# Editing an antibody Fv against alkyl hydroperoxide reductase C

The target is alkyl hydroperoxide reductase C from Thiobacillus denitrificans.

Target sequence: MISIGNTVPDVTCEAYLPDGRIEAVSLAHYRGKWLVLFFWPLDFTFVCPTEIRAYSDLSHDFDVSGAVLLGASVDSAHAHRAWVRQGLGAVRFPMLGDVSRALAQGFGVLAESGVAVRATFIINPEGRVVSVAANDLNVGRSARETLRLLHALQSGELTACEWQPGEAFVAAA

Starting binder, numbered sequentially along each chain: VH: EVKLVESGGGLVKPGGSLKLSCTASGIDSSYYPRSWVRQIPEKRLEWVASILNKKNTYYPDSVKGRFTISRDNVRNILYLQMSSLRSEDTALYYCARDGSDDYWGQGTLVTVSS VL: DIVMTQAAFSNPVTLGTSASISCRSTKSLRYIVAYNSFYWYLQKPGQSPQLLIYQALFRLSGVPDRFSSSGSGTDFTLRISRVEAEDVGVYYCAQNLNGKITFGGGTKLEIK

In silico complex, binder last:
Amino acid sequence: MISIGNTVPDVTCEAYLPDGRIEAVSLAHYRGKWLVLFFWPLDFTFVCPTEIRAYSDLSHDFDVSGAVLLGASVDSAHAHRAWVRQGLGAVRFPMLGDVSRALAQGFGVLAESGVAVRATFIINPEGRVVSVAANDLNVGRSARETLRLLHALQSGELTACEWQPGEAFVAAA
Amino acid sequence: EVKLVESGGGLVKPGGSLKLSCTASGIDSSYYPRSWVRQIPEKRLEWVASILNKKNTYYPDSVKGRFTISRDNVRNILYLQMSSLRSEDTALYYCARDGSDDYWGQGTLVTVSS
Amino acid sequence: DIVMTQAAFSNPVTLGTSASISCRSTKSLRYIVAYNSFYWYLQKPGQSPQLLIYQALFRLSGVPDRFSSSGSGTDFTLRISRVEAEDVGVYYCAQNLNGKITFGGGTKLEIK
Repeated sequence: MISIGNTVPDVTCEAYLPDGRIEAVSLAHYRGKWLVLFFWPLDFTFVCPTEIRAYSDLSHDFDVSGAVLLGASVDSAHAHRAWVRQGLGAVRFPMLGDVSRALAQGFGVLAESGVAVRATFIINPEGRVVSVAANDLNVGRSARETLRLLHALQSGELTACEWQPGEAFVAAA
Repeated sequence: EVKLVESGGGLVKPGGSLKLSCTASGIDSSYYPRSWVRQIPEKRLEWVASILNKKNTYYPDSVKGRFTISRDNVRNILYLQMSSLRSEDTALYYCARDGSDDYWGQGTLVTVSS
Repeated sequence: DIVMTQAAFSNPVTLGTSASISCRSTKSLRYIVAYNSFYWYLQKPGQSPQLLIYQALFRLSGVPDRFSSSGSGTDFTLRISRVEAEDVGVYYCAQNLNGKITFGGGTKLEIK
């Protein structure tokens, strides 16, 4: 996996957009904003829809926090469109089609099977990785936990274990 | 029950100062963007301050230098410090929290009059 | 400053029919790929404003599906199908492209 502090790769993918268009998206487009990028292995699978729905439901919370959501899998943007139309339902963030696998390779999340592992990255406005999370297949990701981490990272303060927004910070050593 | 409650409005003379408070209960508003929006009855809405974090505050030119937005994330309170008040500042002042669940208070009236 | 322009009144509509409200900005509100910093609010008589649509496209939770929004860049439209008496109020468009929020002047929805 890409290390904390490393600059994200400059990769361009076609993406299925929330307004229904397919356009090329470069990670460089999002400099100046916080970026939350999460990967799922494949479209049309049983587990990914609940995670994608959870992030989509929080899209406004991320946006008002100065962050942009991106999702990615190795499927094409056209497969993403078909999945949305056939049953996933509207998705309120760009779905990147990492057909070349350059994005998953650059983040170090391309499995030997040729699909991305379930991983979530938080990237600061300068384009550096500040959080990396990955879980076993049987453990769903919490979009609210990602939002909590984002807020903690944006504060620039030390936080206690299990810190929640509104709690006191730990004094610097 | 989610509730935003403004307080601190009242009558003040031109050139005076006033501090508004907005207390949030039933929801965590910490680290969400917060705003103050004012309205003269039957007139348009006018945004007057936003805060993203301690370093990122925003104001329109009409109040910049006179109004200061701040927040206490531990107590879940949003503030608006108003100084050098003018008759044009007379309005109902709403506090708000943006997010997937939009929240607005009922407003507190500020009257600036000789 | 980005100016948001909307007519002060909608065309009057009969209950149960459709209404449309337009808003235009002086500058493109498309701030990054796929995102417009554009919002629709409703203020019902005697109430605080409430957000209906965020990012030009998405209904906030609890907003009825008879509300829909379209547009990108500078021209945006709110559509209300099957208008109900509770939809009466003033509809404001707003932008937040650079952290400085501006509202339109408001469009009052009129029922015949």

All structures and outcomes here are computed predictions, with no experimental confirmation.

## Trial 1: VH tyrosine 31 to asparagine, VL tyrosine 31 to proline

If the starting binder acquires these edits, which way does predicted binding move? Probably nowhere, so the start remains the parent sequence.

VH Tyr31 lies against target His151, Ser155, Trp163, Pro165 and Phe169, whereas asparagine only grazes His151. VL Pro31 loses tyrosine's contact with target Lys33 and hydrogen bond to Asp63. The contacts do not explain why these losses cost so little.

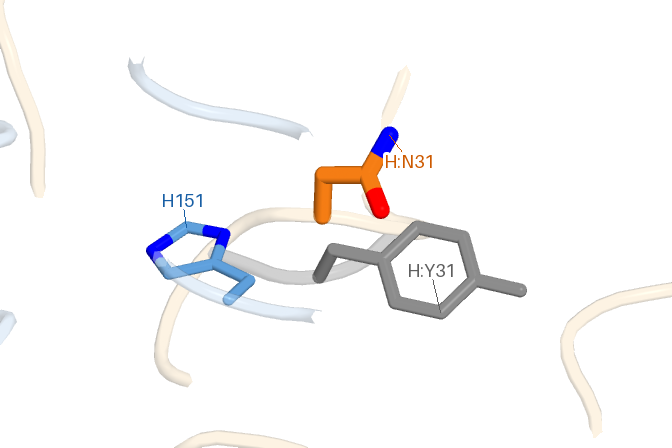
VH tyrosine 31 to asparagine near target His151, with the old binder overlaid on the new pose (old side chain gray, new orange, target blue). In every panel, a dashed line is a polar contact in that particular model; some don't hold up in repeat predictions, and the text doesn't count them.

## Trial 2: VH proline 33 to arginine

Is predicted binding gained or reduced with arginine here? Gained, and the edit joins the parent sequence.

Proline rests on target Val64, which arginine hardly touches. No new contact explains the gain, though removing proline's rigid ring may let the loop settle differently.

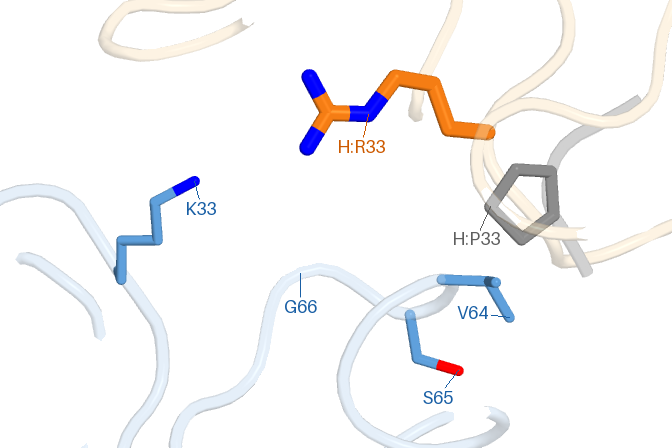
VH proline 33 to arginine, with target Lys33, Val64, Ser65 and Gly66.

## Trial 3: VL arginine 30 to glutamate, VL leucine 97 to isoleucine

Would swapping in this pair be an upgrade for binding? Yes, a predicted upgrade, and both edits are carried forward.

VL Arg30 forms a salt bridge with target Glu23 but sits near the positive Arg21. Glutamate makes no lasting contact, and either side chain at VL 97 only brushes target Lys33. Relief of charge repulsion is plausible, but neither edit is tested alone.

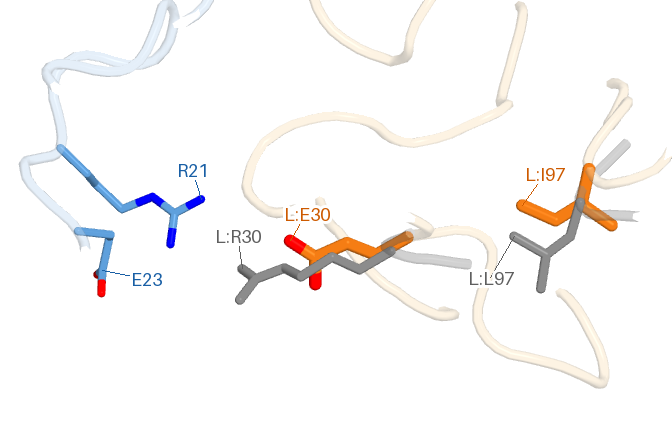
VL arginine 30 to glutamate and leucine 97 to isoleucine, with target Arg21 and Glu23.

## Trial 4: VL tyrosine 39 to leucine, VL tyrosine 54 to lysine

What do these edits do to the modelled interaction? They loosen it greatly, and the parent sequence stays.

Leucine cannot keep VL Tyr39's hydrogen bond to target Asp63. Lysine at framework position 54 still touches target His60, but loses hydrogen bonds to Ser59 and Arg92 and brings positive charge near that arginine. Either edit could hurt.

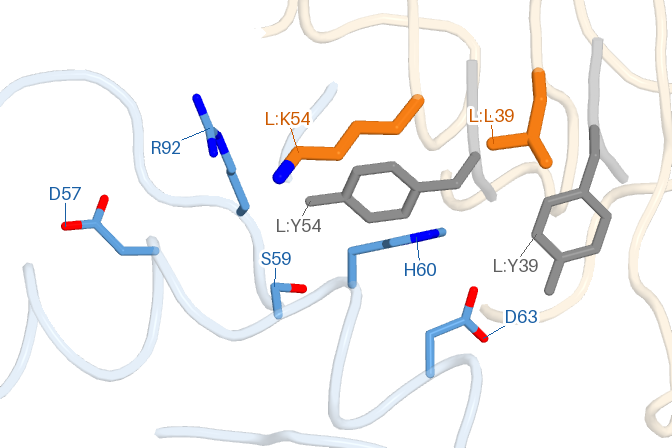
VL tyrosine 54 to lysine and tyrosine 39 to leucine, with target Ser59, His60, Asp63 and Arg92.

## Trial 5: VL tyrosine 54 to histidine, VL leucine 57 to methionine

Does this pair strengthen binding? No, predicted binding gets far weaker, and neither edit is kept.

Methionine preserves leucine's contacts with target Pro18 and Asp19. Histidine keeps the hydrogen bond to target Arg92 but loses Ser59, which bonds to VL Gln55 instead. Tyrosine's longer reach may matter, although methionine could share the blame.

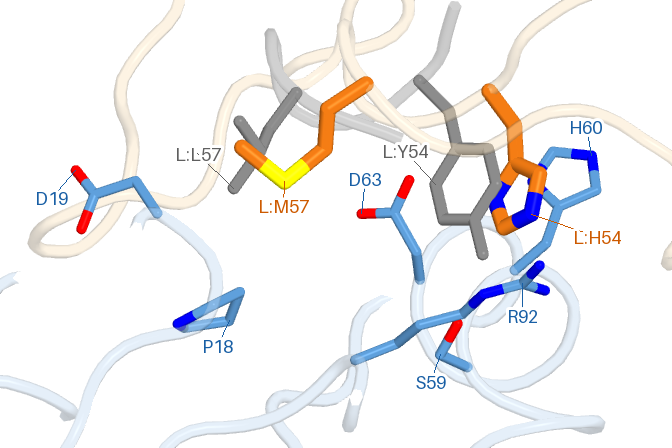
VL tyrosine 54 to histidine and leucine 57 to methionine, with target Pro18, Asp19, Ser59 and Arg92.

## Trial 6: VH lysine 55 to histidine, VL tyrosine 31 to leucine

Does this variant become less sticky toward the target? Yes, it is predicted to be less sticky, so the parent sequence stands.

VH His55 loses lysine's contact with target Ser155. VL Leu31 keeps target Lys33 but no longer reaches Val68. Both replacements are shorter, so reduced packing may contribute at either site.

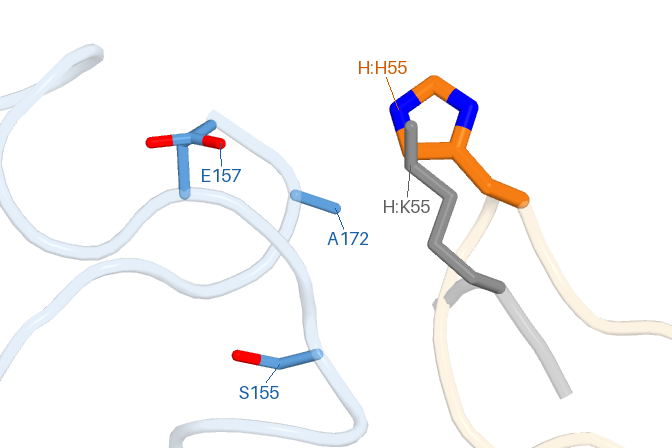
VH lysine 55 to histidine, with target Ser155, Glu157 and Ala172.

## Trial 7: VH serine 30 to isoleucine, VL tyrosine 31 to lysine

If the parent sequence acquires these edits, where is binding expected to go? Sharply downward, so both are dropped.

VH Ile30 gains packing against target Pro165. VL Lys31 loses target Val68 and lies against Lys33, where like charges may repel. Hydrogen bonds from VL Tyr54 to target Ser59 and from VL Arg59 to target Arg92 also disappear.

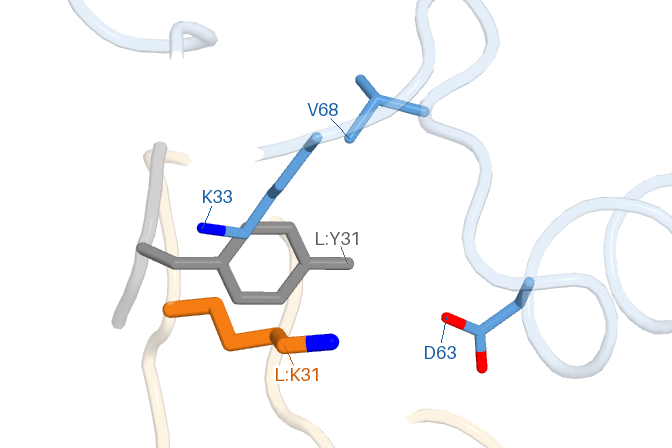
VL tyrosine 31 to lysine, with target Lys33, Asp63 and Val68.

## Trial 8: VL tyrosine 39 to histidine

Is computed binding gained or reduced with histidine here? Reduced, and the tyrosine stays.

Histidine gives up tyrosine's packing and hydrogen bond with target Asp63 and merely skims His60. Like leucine earlier, it seems too short to reach the carboxylate. A new bond from VL Tyr31 to target Asp63 apparently does not compensate.

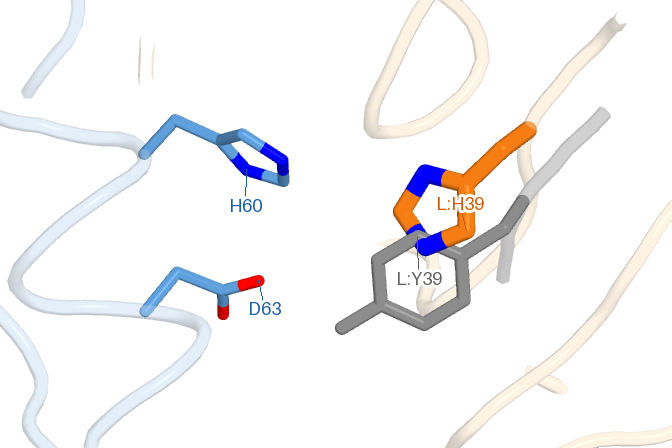
VL tyrosine 39 to histidine, with target His60 and Asp63.

## Trial 9: VH serine 30 to lysine, VL serine 37 to tyrosine

Suppose both serines are replaced this way: is that an upgrade? Yes, predicted binding improves, and both edits enter the parent sequence.

Neither serine engages the target much, whereas VH Lys30 meets target Gly166 and VL Tyr37 lies against target Lys33. Longer side chains may fill gaps, but the pose also shifts, bringing VH Tyr32 against target Val64 and His151. The credit cannot be divided.

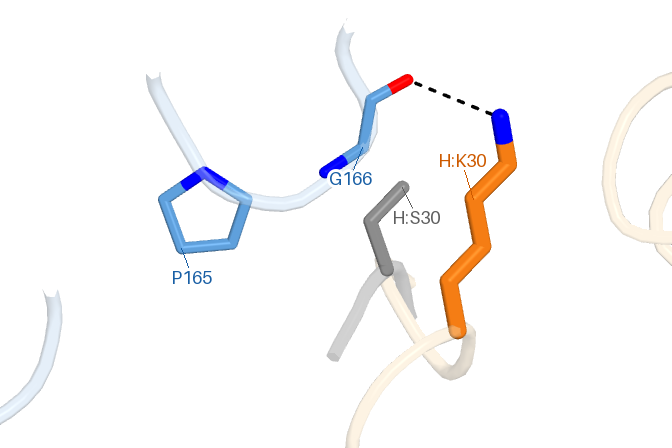
VH serine 30 to lysine, with target Pro165 and Gly166.

## Trial 10: VH glycine 99 to aspartate, VL tyrosine 37 to histidine

What does this pair do to the predicted interaction? It loosens it greatly and is set aside.

VH Asp99 gains a backbone hydrogen bond to target His60, but adds negative charge by a helix bearing Asp61 and Asp63. The smaller VL His37 scarcely reaches target Lys33. Repulsion, lost packing or both may be responsible.

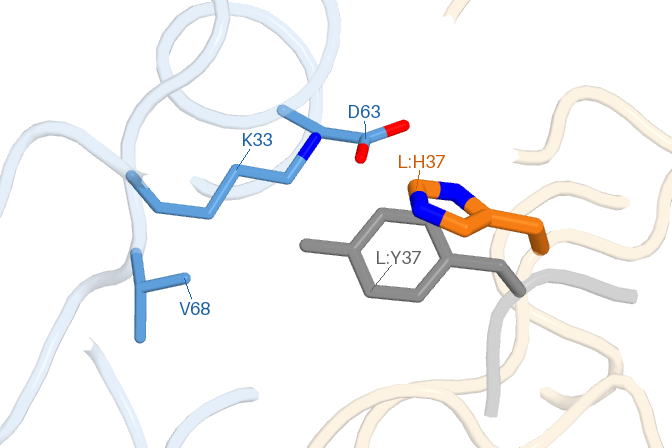
VL tyrosine 37 to histidine, with target Lys33, Asp63 and Val68.

## Trial 11: VH aspartate 102 to tyrosine, VL valine 33 to proline

Do these edits strengthen binding? No, modelled binding weakens, and the parent sequence is retained.

VL Pro33 trades valine's contact with target Glu23 for His29. Neither residue at VH 102 holds a target contact, yet VH Tyr31 slips off target Trp163 and Pro165, suggesting an indirect effect.

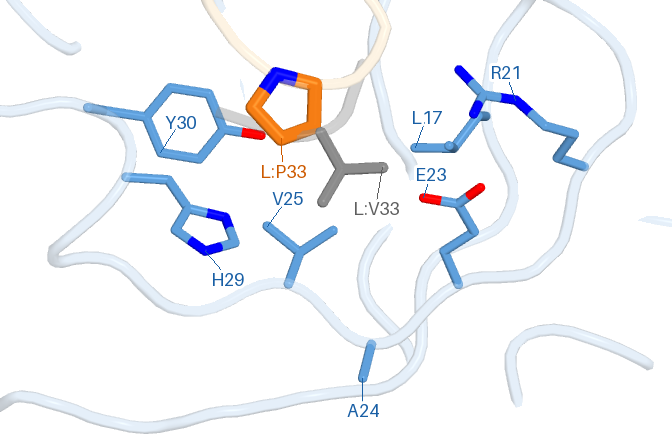
VL valine 33 to proline, with target Leu17, Glu23, Val25 and His29.

## Trial 12: VH aspartate 98 to phenylalanine, VH serine 100 to tryptophan

With these edits, does the binder become less sticky? Yes, far less by prediction, so neither is adopted.

In the parent sequence, VH Asp98 grazes target Val64 and the VH Ser100 backbone hydrogen-bonds to target His60. Large rings may crowd this loop, but the variant cannot be placed reliably, so its contacts are unknown.

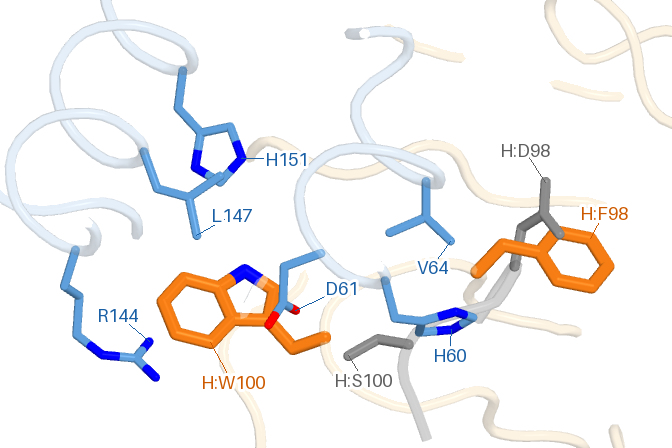
VH serine 100 to tryptophan and aspartate 98 to phenylalanine, overlaid on the earlier pose, with target His60, Asp61, Val64 and His151.

## Trial 13: VH aspartate 98 to phenylalanine, VL asparagine 96 to isoleucine

If the parent sequence takes this pair, which way does predicted binding move? Steeply downward, and the pair is discarded.

VL Asn96 only brushes target Lys33 beforehand, and again the variant has no dependable pose. Suspicion falls on the shared VH Phe98, although it is never tested alone.

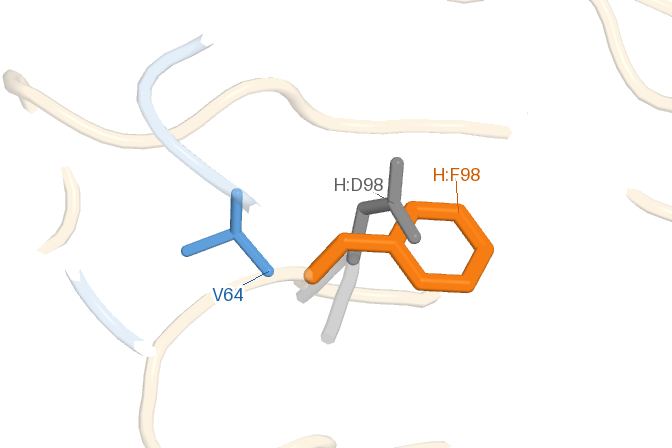
VH aspartate 98 to phenylalanine, overlaid on the earlier pose, with target Val64.

## Trial 14: VL valine 33 to proline

Is predicted binding gained or reduced with this proline alone? Neither; it is about unchanged, and valine stays.

Proline leaves target Glu23 for the hydrophobic Leu17 and Val25, apparently an even trade. The loss in trial 11 therefore probably involves VH Tyr102, alone or in combination.

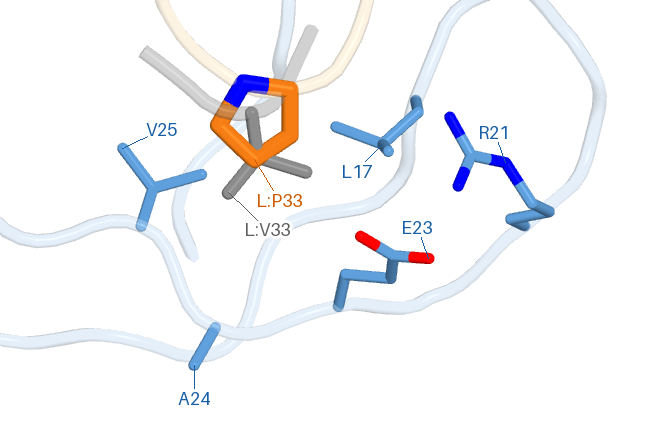
VL valine 33 to proline, with target Leu17, Glu23 and Val25.

## Trial 15: VH tyrosine 31 to glycine, VH lysine 55 to arginine

Would swapping these in upgrade binding? No, the prediction is more of a wash, and the parent sequence stands.

Glycine sheds tyrosine's packing against target His151, Trp163, Pro165 and Phe169. Arginine skims target Ser155 and Gly156, while lysine by now has no stable contact. As in trial 1, this well-packed ring appears dispensable, though partner edits could mask a cost.

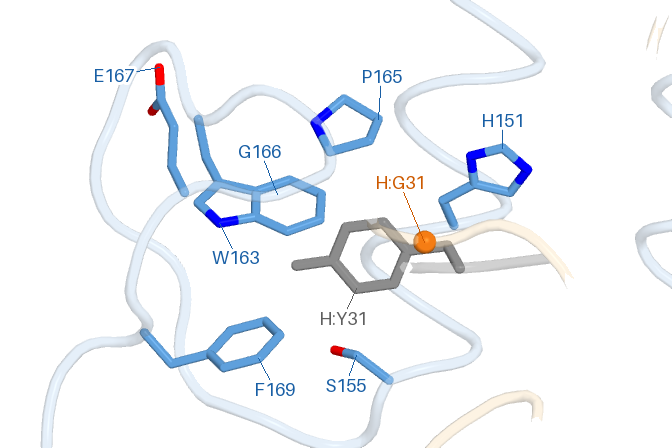
VH tyrosine 31 to glycine, with target His151, Trp163, Pro165 and Phe169.

## What this target wants from a binder

The best design comes from trial 9 and carries VH Lys30 and Arg33 with VL Glu30, Tyr37 and Ile97. Its interface is modelled confidently, and its predicted binding is far better than the start's.

Its sequence: VH: EVKLVESGGGLVKPGGSLKLSCTASGIDSKYYRRSWVRQIPEKRLEWVASILNKKNTYYPDSVKGRFTISRDNVRNILYLQMSSLRSEDTALYYCARDGSDDYWGQGTLVTVSS VL: DIVMTQAAFSNPVTLGTSASISCRSTKSLEYIVAYNYFYWYLQKPGQSPQLLIYQALFRLSGVPDRFSSSGSGTDFTLRISRVEAEDVGVYYCAQNINGKITFGGGTKLEIK

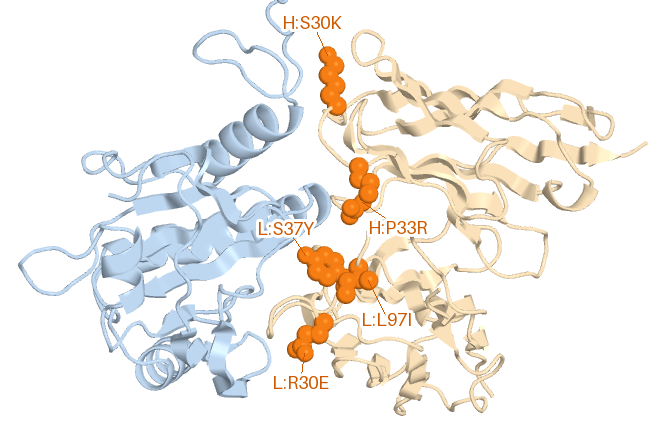
The final complex, with the target pale blue, the binder pale orange and side chains differing from the start as orange spheres.

The predictions favor VL tyrosines that combine reach, packing and hydrogen bonding: Tyr39 at target Asp63, and Tyr54 at target Ser59, His60 and Arg92. Only Tyr39 is tested alone. Paired edits support VL Tyr37 against target Lys33, a long VH Lys30 by target Gly166, and glutamate over arginine at VL 30. At VH 33, arginine is favored over proline.

The predictions disfavor shorter side chains at VL 39 and, less certainly, lysine at VL 31 or 54 beside the target's positive residues. They also discourage added bulk in the VH loop from 98 to 102, even where the existing residues hardly touch the target.